Interviewer: This site poses a mixed chemical problem. Acidic side chains stand close to basic ones, and among them lie tyrosines, a histidine and small greasy patches. A binder has to offer positive charge in some places and rings or compact hydrophobic groups in others, without setting like charges against each other. The target is the cyclophilin TM1367-like domain-containing protein from Thermoprotei, and the binder is a 64-residue minibinder made of helices.
Target sequence: MIVEIVIMDKEDSFLVKLDEEQASIWRNVIPFETELNVWKEEVYFSTPVELKLSKDDLVYRVVPGRVYYWPPGKAMCLFYGLTEAYTPVAPIGQYVGPLTSLRTVESGDKAIVKEHCIYDKYADIVQGLEQRGYLVGTPLSDGTRIIVASKNIGRYRLSFNIYVEDYGYHIESDELLPYLGDYNSIRILHYLKELLKDSRLLRADVSEENSIVITSGINKEDLWNAIEELEQYYPILIKILWNI
Starting binder: SKKMRKKLRRKAIYIYQQWRNGKKEEARRMVKELIRKYPGYRERLLRIMAFFFDTPEEFKDLLR

Backbone model:
């Protein structure tokens, strides 16, 4: 079961794949209205769900991209950066797509939490990504349905957006690093360009949000080749970035 | 608009991918057509595409 958190005023939405044991509990209370809160690199909100948890269900250390329940607030918590839980939390699901999408959330944003339905126009692409082991969905981005996907490759989380265009597709990865326009950001960006020099489909880019990202602008027939190249290069790029 | 800028950026990136994959005359045509259709975005589009080129001479070849 995928839950969609919709900020109606912004026409943005965010997706959580619930762990299998959670689906029936949450389906009983969805849809519901809530208000989003931001604390450091975490989005959280109150829910009408009261989970019965033991000490063995609770953890202090959270993983970016994992989704948790915070018992004191009856809250769903989405961690997208280096943050520790205030008090112990229980894992309940996984975020679907690039974590940087959560940076658009502001404290006080009013939201509706509902069951996510795949946009039927994108059903074939969604199925193809699912067959390749991705968590996939079709959230809103500024009023437009897009495709988002994520999966763990070893210890790394690969995630990206796919935009459907008249010429084909545009793929954009999650942020690799902030682009600051300083010596170090520029040097790293040039190094990534060198690592990708032999790639036919991928390029190092700086997004409108000043993130160093990997992008691909392609014809329809190149979609799966581009996904395959991204899976091949991403662990290499991340491993190198972590050793610089 | 912010939405239009992002859409035009994605198109510019697609044009560069055509150029890099050897479709140079098609890329030149698409650049001219894109700038003609959206003249207010000319400098932004050129800046975005120039980012991918190693030398000014290669970039000027696209604009011929």
């Amino acid at each position: 079961m995928i839950v969609e958190i919709v900020i109606m005023d912004k026409e943005d939405s965010f997706l959580v794949k619930l762990d299998e044991e959670q689906a029936s509990i949450w389906r009983n209370v969805i849809p519901f209205e809530t208000e989003l809160n931001v604390w450091k690199e975490e989005v959280y909100f109150s829910t009408p769900v009261e989970l019965k948890l033991s000490k063995d269900d609770l953890v202090y250390r959270v993983v970016p991209g994992r989704v948790y329940y915070w018992p004191p607030g009856k809250a769903m918590c989405l961690f997208y950066g280096l943050t520790e839980a205030y008090t112990p939390v229980a894992p309940i699901g996984q975020y679907v797509g690039p974590l940087t999408s959560l940076r658009t959330v502001e404290s006080g944003d009013k939201a509706i939490v509902k069951e996510h339905c795949i946009y039927d126009k994108y059903a074939d692409i969604v199925q193809g990504l699912e067959q390749r082991g991705y968590l996939v969905g079709t959230p809103l981005s500024d009023g437009t349905r897009i495709i988002v996907a994520s999966k763990n490759i070893g210890r790394y989380r690969l995630s990206f957006n796919i935009y459907v265009e008249d010429y084909g597709y545009h793929i954009e990865s999650d942020e690799l690093l902030p682009y600051l326009g300083d010596y170090n950001s520029i040097r790293i960006l040039h190094y990534l360009k060198e690592l990708l020099k032999d790639s036919r489909l991928l390029r190092a880019d700086v997004s409108e949000e000043n993130s160093i990202v990997i992008t691909s602008g392609i014809n329809k027939e190149d979609l799966w080749n581009a996904i395959e190249e991204l899976e091949q290069y991403y662990p290499i790029l991340i491993k190198i970035l972590w050793n610089i | 608009s912010k939405k239009m800028r992002k859409k035009l950026r994605r198109k510019a990136i697609y044009i560069y991918q055509q150029w890099r994959n050897g479709k140079k005359e098609e890329a030149r045509r698409m650049v001219k057509e894109l700038i003609r259709k959206y003249p207010g975005y000319r400098e932004r589009l050129l800046r975005i595409m120039a980012f991918f080129f190693d030398t000014p001479e290669e970039f000027k070849d696209l604009l011929r």
How does the starting design meet the site, and how firm is the evidence?

Designer: All of it, the structures and the outcomes alike, is computed by a structure prediction model, and no experiment has tested it. In the modelled complex, helix 1 of the binder does most of the work. Its K6, K7, R9 and R10 pair with the target's acids E209, E165 and D205, while Y14 lies against the target's Y167 and I218. From helix 3, F51 rests on the target's K193 and F52 on its R203 and D205. Each variant below is compared with the running best, which at first is this starting design.

Interviewer: Take F52L first. What does F52 do, and what follows from the substitution?

Designer: F52 sits in helix 3 and lies against the target's R203 and D205. With leucine there, predicted binding is unchanged, so the starting design remains the running best. L52 hardly reaches either residue. Elsewhere, the binder's R5 gains a salt bridge with E208, while R20 loses a hydrogen bond to the backbone of S199. The ring's contacts seem to be dispensable here, perhaps because the smaller side chain is still hydrophobic.

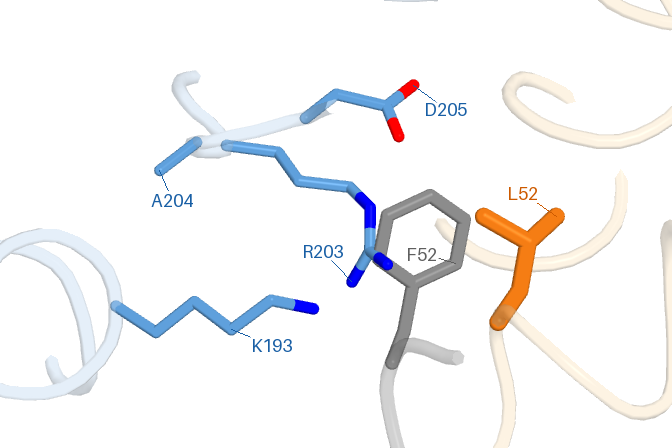
F52L, with the old side chain in gray, the new one in orange and the target's K193, R203, A204 and D205 in blue. Throughout, dashed lines are the polar contacts of just the one model drawn; only those that persist from model to model count as bonds in the text.

Interviewer: Next is Q17H, back in helix 1. What is Q17 holding?

Designer: Its side chain hydrogen-bonds to the backbone of the target's L201. The histidine variant comes out level in the prediction, and the running best stays as it is. H17 gives up that bond and lies against G217 and I218 instead. R5 and R9 of the binder both form salt bridges with E208 in this model. One modest contact appears to have been traded for another, which would fit a level result.

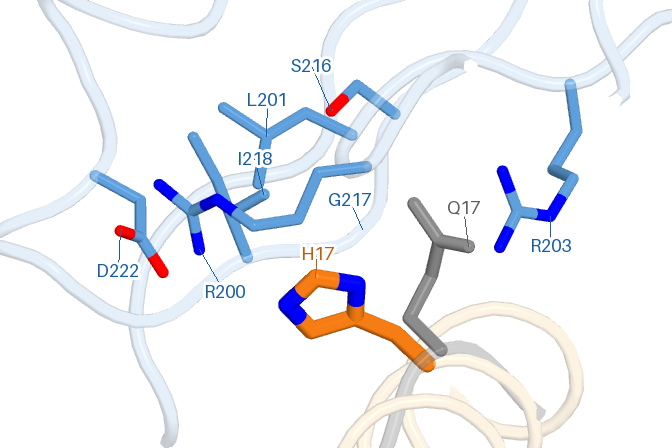
Q17H beside the target's R200, L201, R203, S216, G217, I218 and D222.

Interviewer: Then I13V, which removes a single carbon from the middle of helix 1. What does I13 touch?

Designer: It touches the target's H170. With valine, computed binding goes up, and V13 is carried forward in the new running best. V13 keeps H170 and also meets R203. The binder's R5 and R9 now pair with E208, although R9 gives up its salt bridge with D205. A likely reason is that a more compact side chain suits a confined spot, but the shift in charge pairs could contribute too.

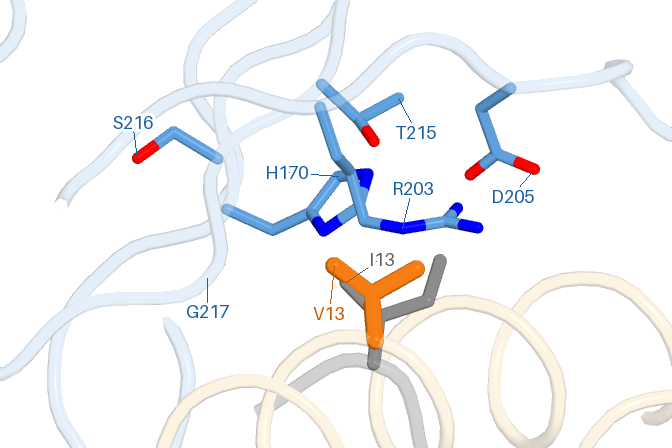
I13V beside the target's H170, R203, D205, T215, S216 and G217.

Interviewer: With V13 in place, F52I returns to helix 3. What is F52 doing now?

Designer: It still rests on the target's R203. The isoleucine variant comes out ahead in the prediction and becomes the running best, so I52 joins V13. The model shows I52 hydrogen-bonding to R203 through its own backbone, not its side chain. Its neighbor F51 moves from L189 to Y179, and Q17 loses a bond to the backbone of R200. These contacts don't clearly explain the gain. What can be said is that position 52 doesn't seem to need an aromatic ring.

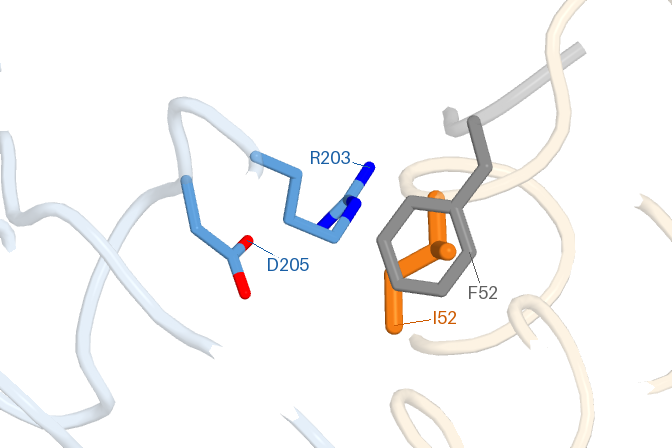
F52I beside the target's R203 and D205.

Interviewer: R9I replaces a charged side chain with a hydrophobic one. What would be given up?

Designer: R9 is busy. It hydrogen-bonds to the backbone of the target's V206, lies against S207 and forms a salt bridge with E208. With isoleucine, predicted affinity decreases sharply, and R9 stays. The model can't place this variant on the target with any confidence, so there are no new contacts to read. The likely cause is the loss of positive charge beside an acidic stretch, since isoleucine can neither pair with E208 nor make that hydrogen bond.

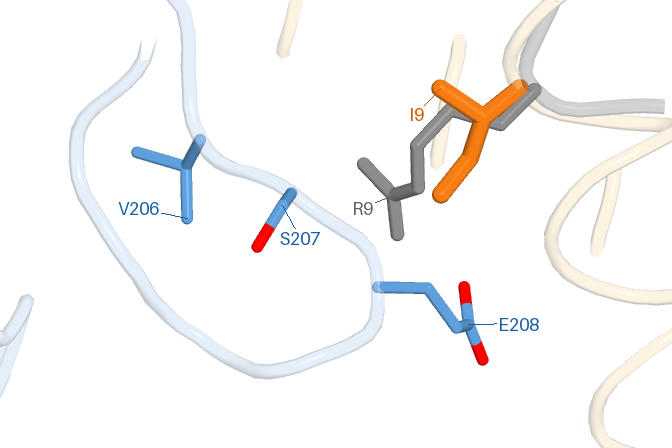
R9I, laid onto the pose of the running best, beside the target's V206, S207 and E208.

Interviewer: R5H is a milder change in the same helix. What is R5's role?

Designer: R5 lies along the target's E208 and forms a salt bridge with it. Predicted binding is reduced with histidine, though not drastically, and R5 is kept. H5 still touches E208 and hydrogen-bonds to it, but the salt bridge is gone. Histidine is mostly uncharged at neutral pH, so it is probably a weaker partner for an acid. Other contacts shift as well: K2 loses its salt bridge with E209, and F51 loses Y179.

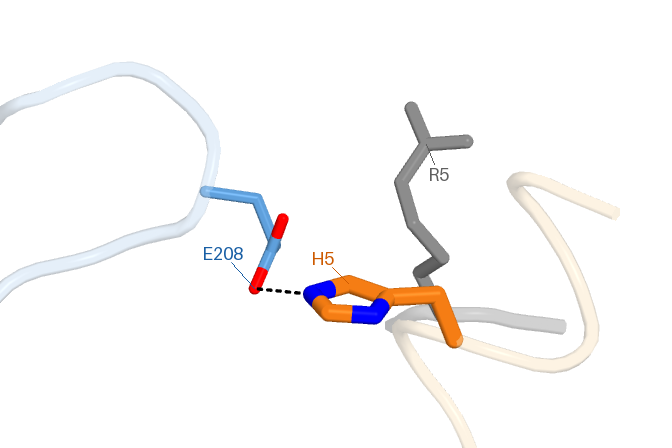
R5H beside the target's E208.

Interviewer: K11E reverses a charge. What does K11 face?

Designer: It faces an acid, the target's D166, and forms a salt bridge with it. The glutamate variant falls far behind in the prediction, and K11 stays. No reliable placement comes out of the model, so the new side chain's contacts can't be described. Repulsion is the natural inference, because the substitution sets a negative charge against D166, with E165 next to it in the sequence.

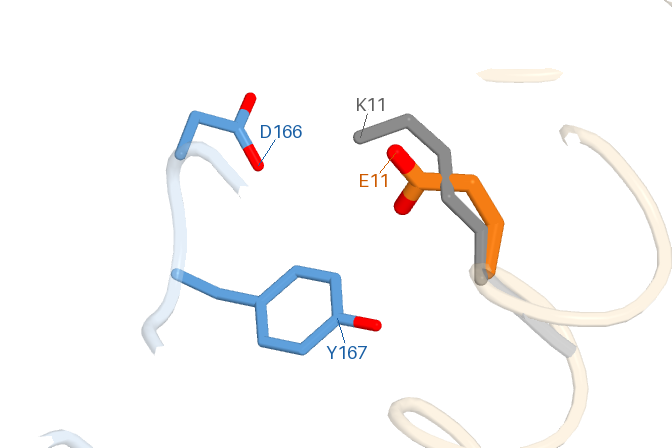
K11E, laid onto the pose of the running best, beside the target's D166 and Y167.

Interviewer: K3T gives up a charge near the start of helix 1. What does K3 contact?

Designer: K3 hydrogen-bonds to the backbone of the target's D142, lies against that residue, and also hydrogen-bonds to T144. Predicted binding is unchanged with threonine, and the running best keeps K3. T3 is shorter but still polar, and it retains a hydrogen bond to D142. K11 also comes to rest on Y167, and I52 on R203. One polar link at this edge may be enough.

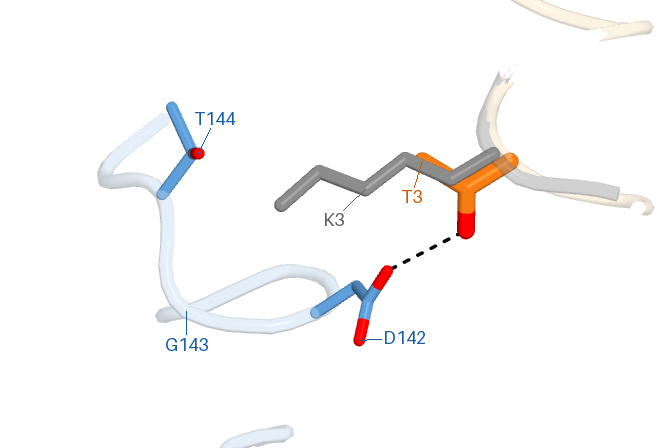
K3T beside the target's D142, G143 and T144.

Interviewer: F51L trims a ring in helix 3, next door to I52. Where does F51 sit?

Designer: In the running best it lies against the target's Y179 and V206. With leucine, computed binding goes down by a wide margin, so F51 is kept. L51 holds no lasting contact with the target. Leucine is hydrophobic too, so greasiness alone doesn't seem to suffice. The larger, aromatic side chain is probably what reaches this surface.

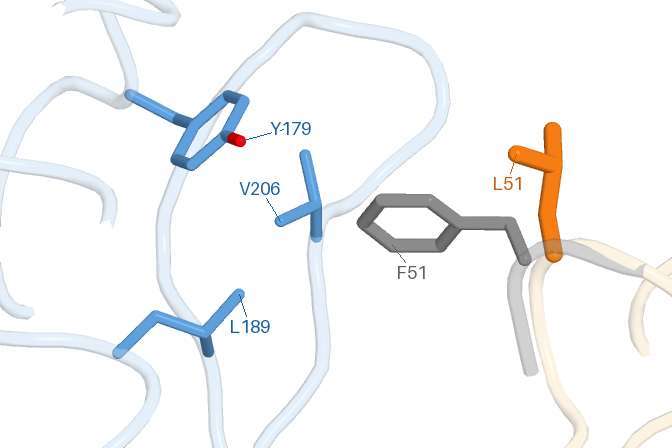
F51L beside the target's Y179, L189 and V206.

Interviewer: Y14Q keeps a polar group but loses the ring. What does Y14 do?

Designer: It combines two roles, lying against the target's Y167, G217 and I218 while hydrogen-bonding to N219. The glutamine variant has much weaker predicted binding, and Y14 stays. The model offers no dependable position for the variant on the target. Glutamine could in principle still hydrogen-bond, so the missing aromatic surface is the likelier cause.

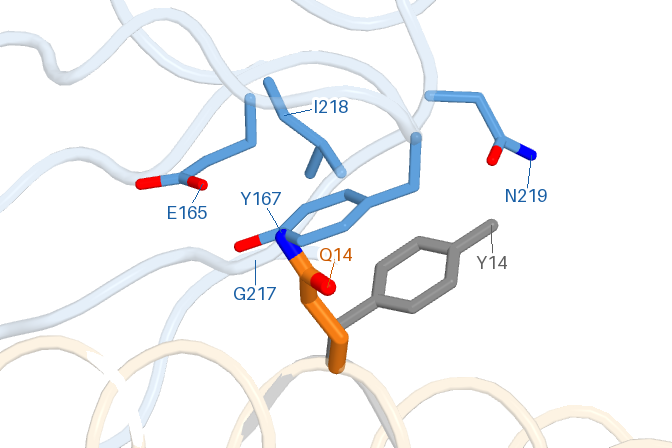
Y14Q, laid onto the pose of the running best, beside the target's E165, Y167, G217, I218 and N219.

Interviewer: V13L goes back to position 13 with a longer side chain. What is V13 touching at this point?

Designer: Only the target's H170. Leucine brings a large drop in predicted affinity, and V13 holds its place. L13 leaves H170 and lies against R203 and D205. Q17 picks up contacts with R200 and L201, but K2 loses its salt bridge with E209, R9 its contact with S207, and F51 its contact with Y179. Leucine has as many atoms as the original isoleucine, so size alone can't be the answer. Where the side chain branches may matter as well.

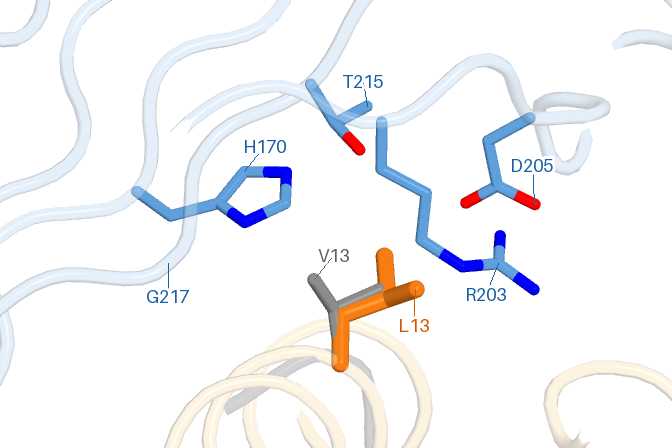
V13L beside the target's H170, R203, D205, T215 and G217.

Interviewer: R9K keeps the positive charge at position 9. What stands to change?

Designer: R9 has its bond to the backbone of V206, its contact with S207 and its salt bridge with E208. With lysine, computed binding holds steady, and the running best is left alone. K9 keeps the bond to V206 and pairs with D205 in place of E208. Set beside R9I, this suggests that the positive charge matters more at this position than arginine's exact shape.

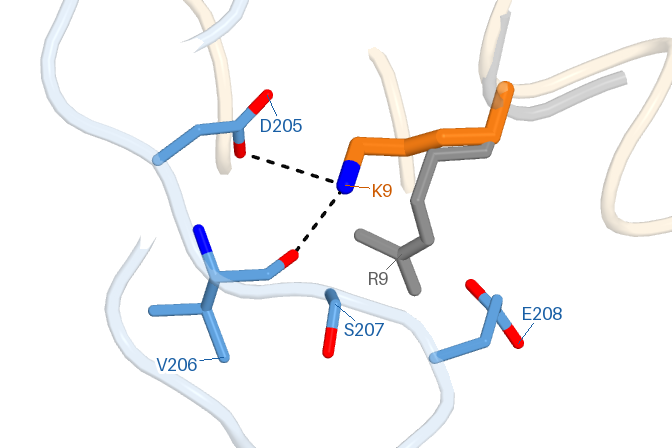
R9K beside the target's D205, V206, S207 and E208.

Interviewer: E25D is in helix 2. Does E25 meet the target at all?

Designer: It has no lasting contact with it. The aspartate variant scarcely differs in the prediction, and E25 remains. D25 doesn't touch the target either. A few distant contacts rearrange, with Q17 switching from the backbone of L201 to that of R200, but a same-charge substitution away from the interface would be expected to do little.

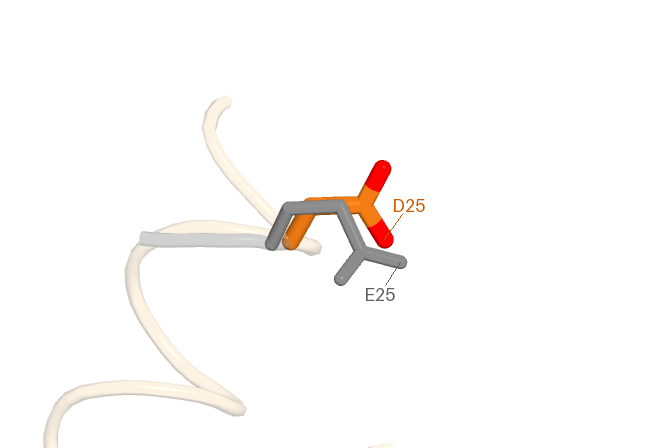
E25D, with no target residue close enough to be drawn.

Interviewer: R9A cuts the side chain at position 9 down to a stub. What is at stake?

Designer: The same three contacts as before: the backbone of V206, S207 and E208. Predicted binding is far weaker with alanine, so R9 is kept. As with isoleucine, the model finds no trustworthy placement. Alanine is small and isoleucine bulky, yet both fail in the prediction, and what they share is the absence of charge.

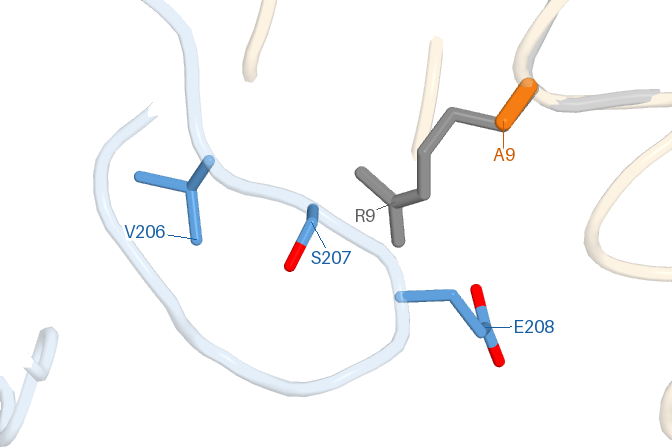
R9A, laid onto the pose of the running best, beside the target's V206, S207 and E208.

Interviewer: V13F puts an aromatic ring in the middle of helix 1. What does it replace?

Designer: It replaces V13's contact with the target's H170. The phenylalanine variant lands far behind in the prediction, and valine stays. The model doesn't settle on a pose it can support, so any new contacts are unknown. Phenylalanine is much larger than valine, and crowding is a reasonable inference.

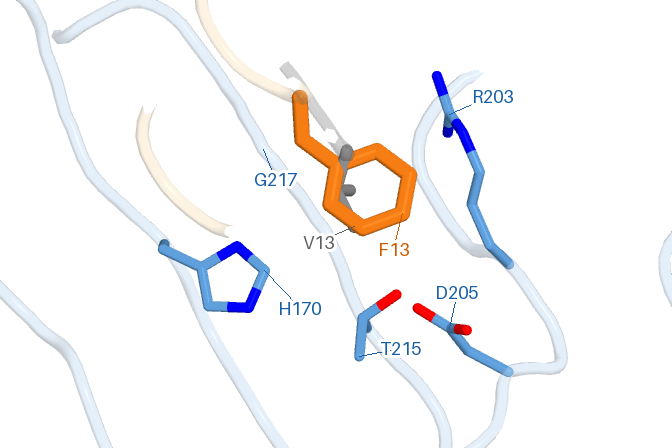
V13F beside the target's H170, R203, D205, T215 and G217.

Interviewer: Y16H swaps one ring for a smaller, more polar one. What does Y16 contact?

Designer: It lies against the target's R203. With histidine, predicted binding is improved, and H16 enters the running best alongside V13 and I52. H16 hydrogen-bonds to R203. R20 adds a bond to the backbone of L202, I52 comes to rest on R203, and Q17 bonds to the backbone of R200 instead of L201. A polar ring may suit the charged R203 better than tyrosine does, though the neighboring shifts could share in the gain.

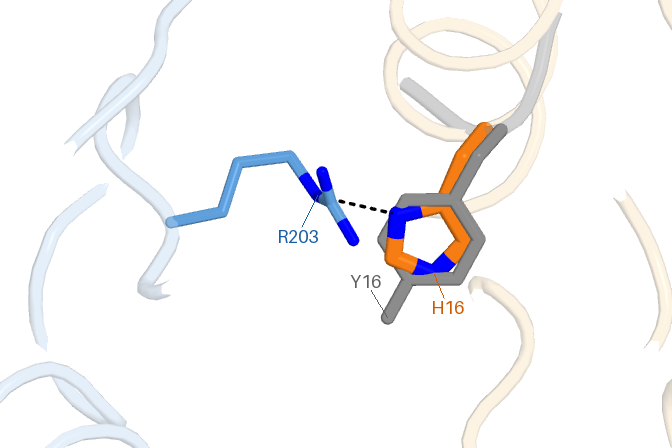
Y16H beside the target's R203.

Interviewer: R36E reverses a charge in helix 2. What does R36 do at the interface?

Designer: Nothing steady: it has no lasting contact with the target. Predicted affinity stays where it was, and R36 is retained. E36 doesn't reach the target either. Unlike K11E, this reversal happens away from the target's acids, which probably explains why it costs so little.

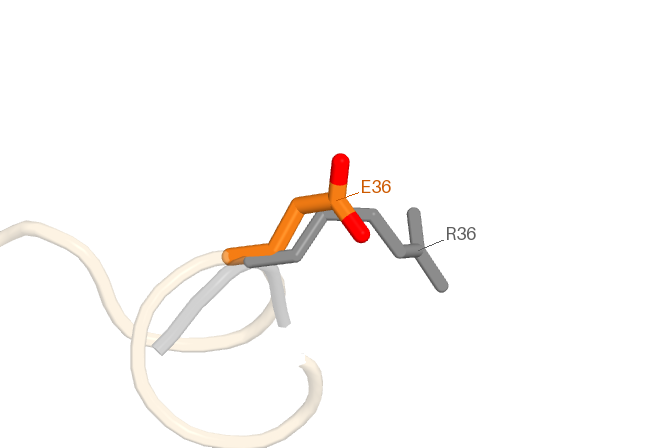
R36E, with no target residue close enough to be drawn.

Interviewer: And N21D, which adds a negative charge in helix 1?

Designer: N21 has no lasting contact with the target. The aspartate variant comes out even in the prediction, so N21 stays. D21 makes no contact either, and no other contact changes. The position seems to lie outside the working surface.

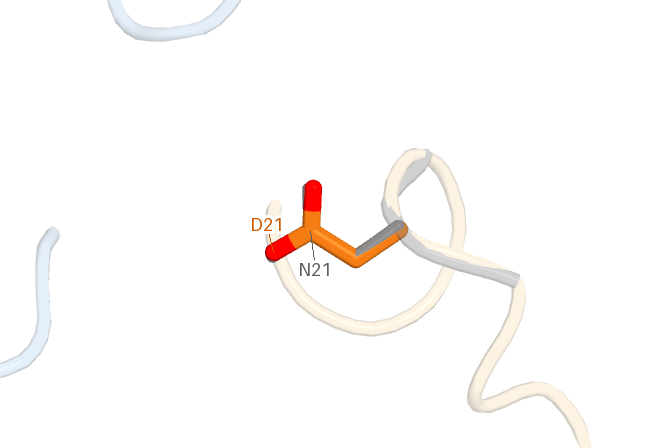
N21D, with no target residue close enough to be drawn.

Interviewer: Which design finishes as the overall best?

Designer: The one carrying I13V/F52I/Y16H. Its predicted binding is far stronger than the starting design's, and the model is confident in the interface.
Final binder: SKKMRKKLRRKAVYIHQQWRNGKKEEARRMVKELIRKYPGYRERLLRIMAFIFDTPEEFKDLLR

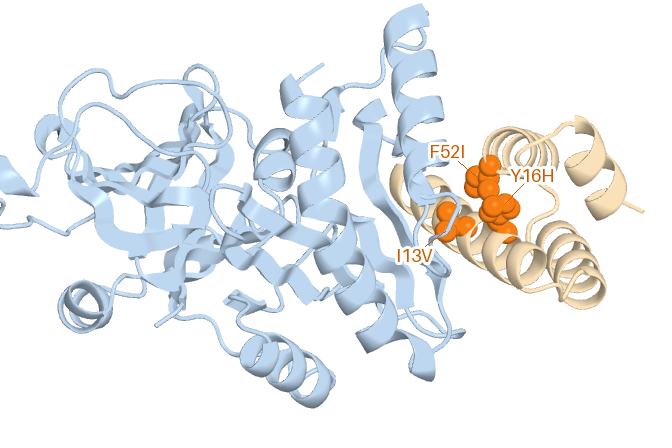
The whole final complex, with the target in pale blue, the binder in pale orange and the side chains that differ from the start as orange spheres.

Interviewer: What, then, does this target want from a binder?

Designer: The predictions favor a helix that carries positive charge to the target's acids. Position 9 needs arginine or lysine near D205 and E208, because both uncharged replacements fare far worse. Position 5 does better with arginine than histidine beside E208, and position 11 should not be made acidic opposite D166. Position 3 is more forgiving, since threonine does as well as lysine.

Between those charges, the predictions favor a tyrosine at 14 for Y167, I218 and N219, and a phenylalanine at 51, now against L189 and V206. Position 13 wants a compact side chain by H170: valine is best of those tried, isoleucine is workable, and leucine and phenylalanine are to be avoided. Near R203, histidine at 16 and isoleucine at 52 are favored, though the contacts leave the benefit at 52 largely unexplained. Position 17 accepts glutamine or histidine.

Positions 21, 25 and 36 don't touch the target, and the substitutions tried there change little, so they offer freedom but no evident route to stronger predicted binding. Above all, the predictions advise against removing positive charge near the acids, trimming the rings at 14 and 51, or crowding position 13.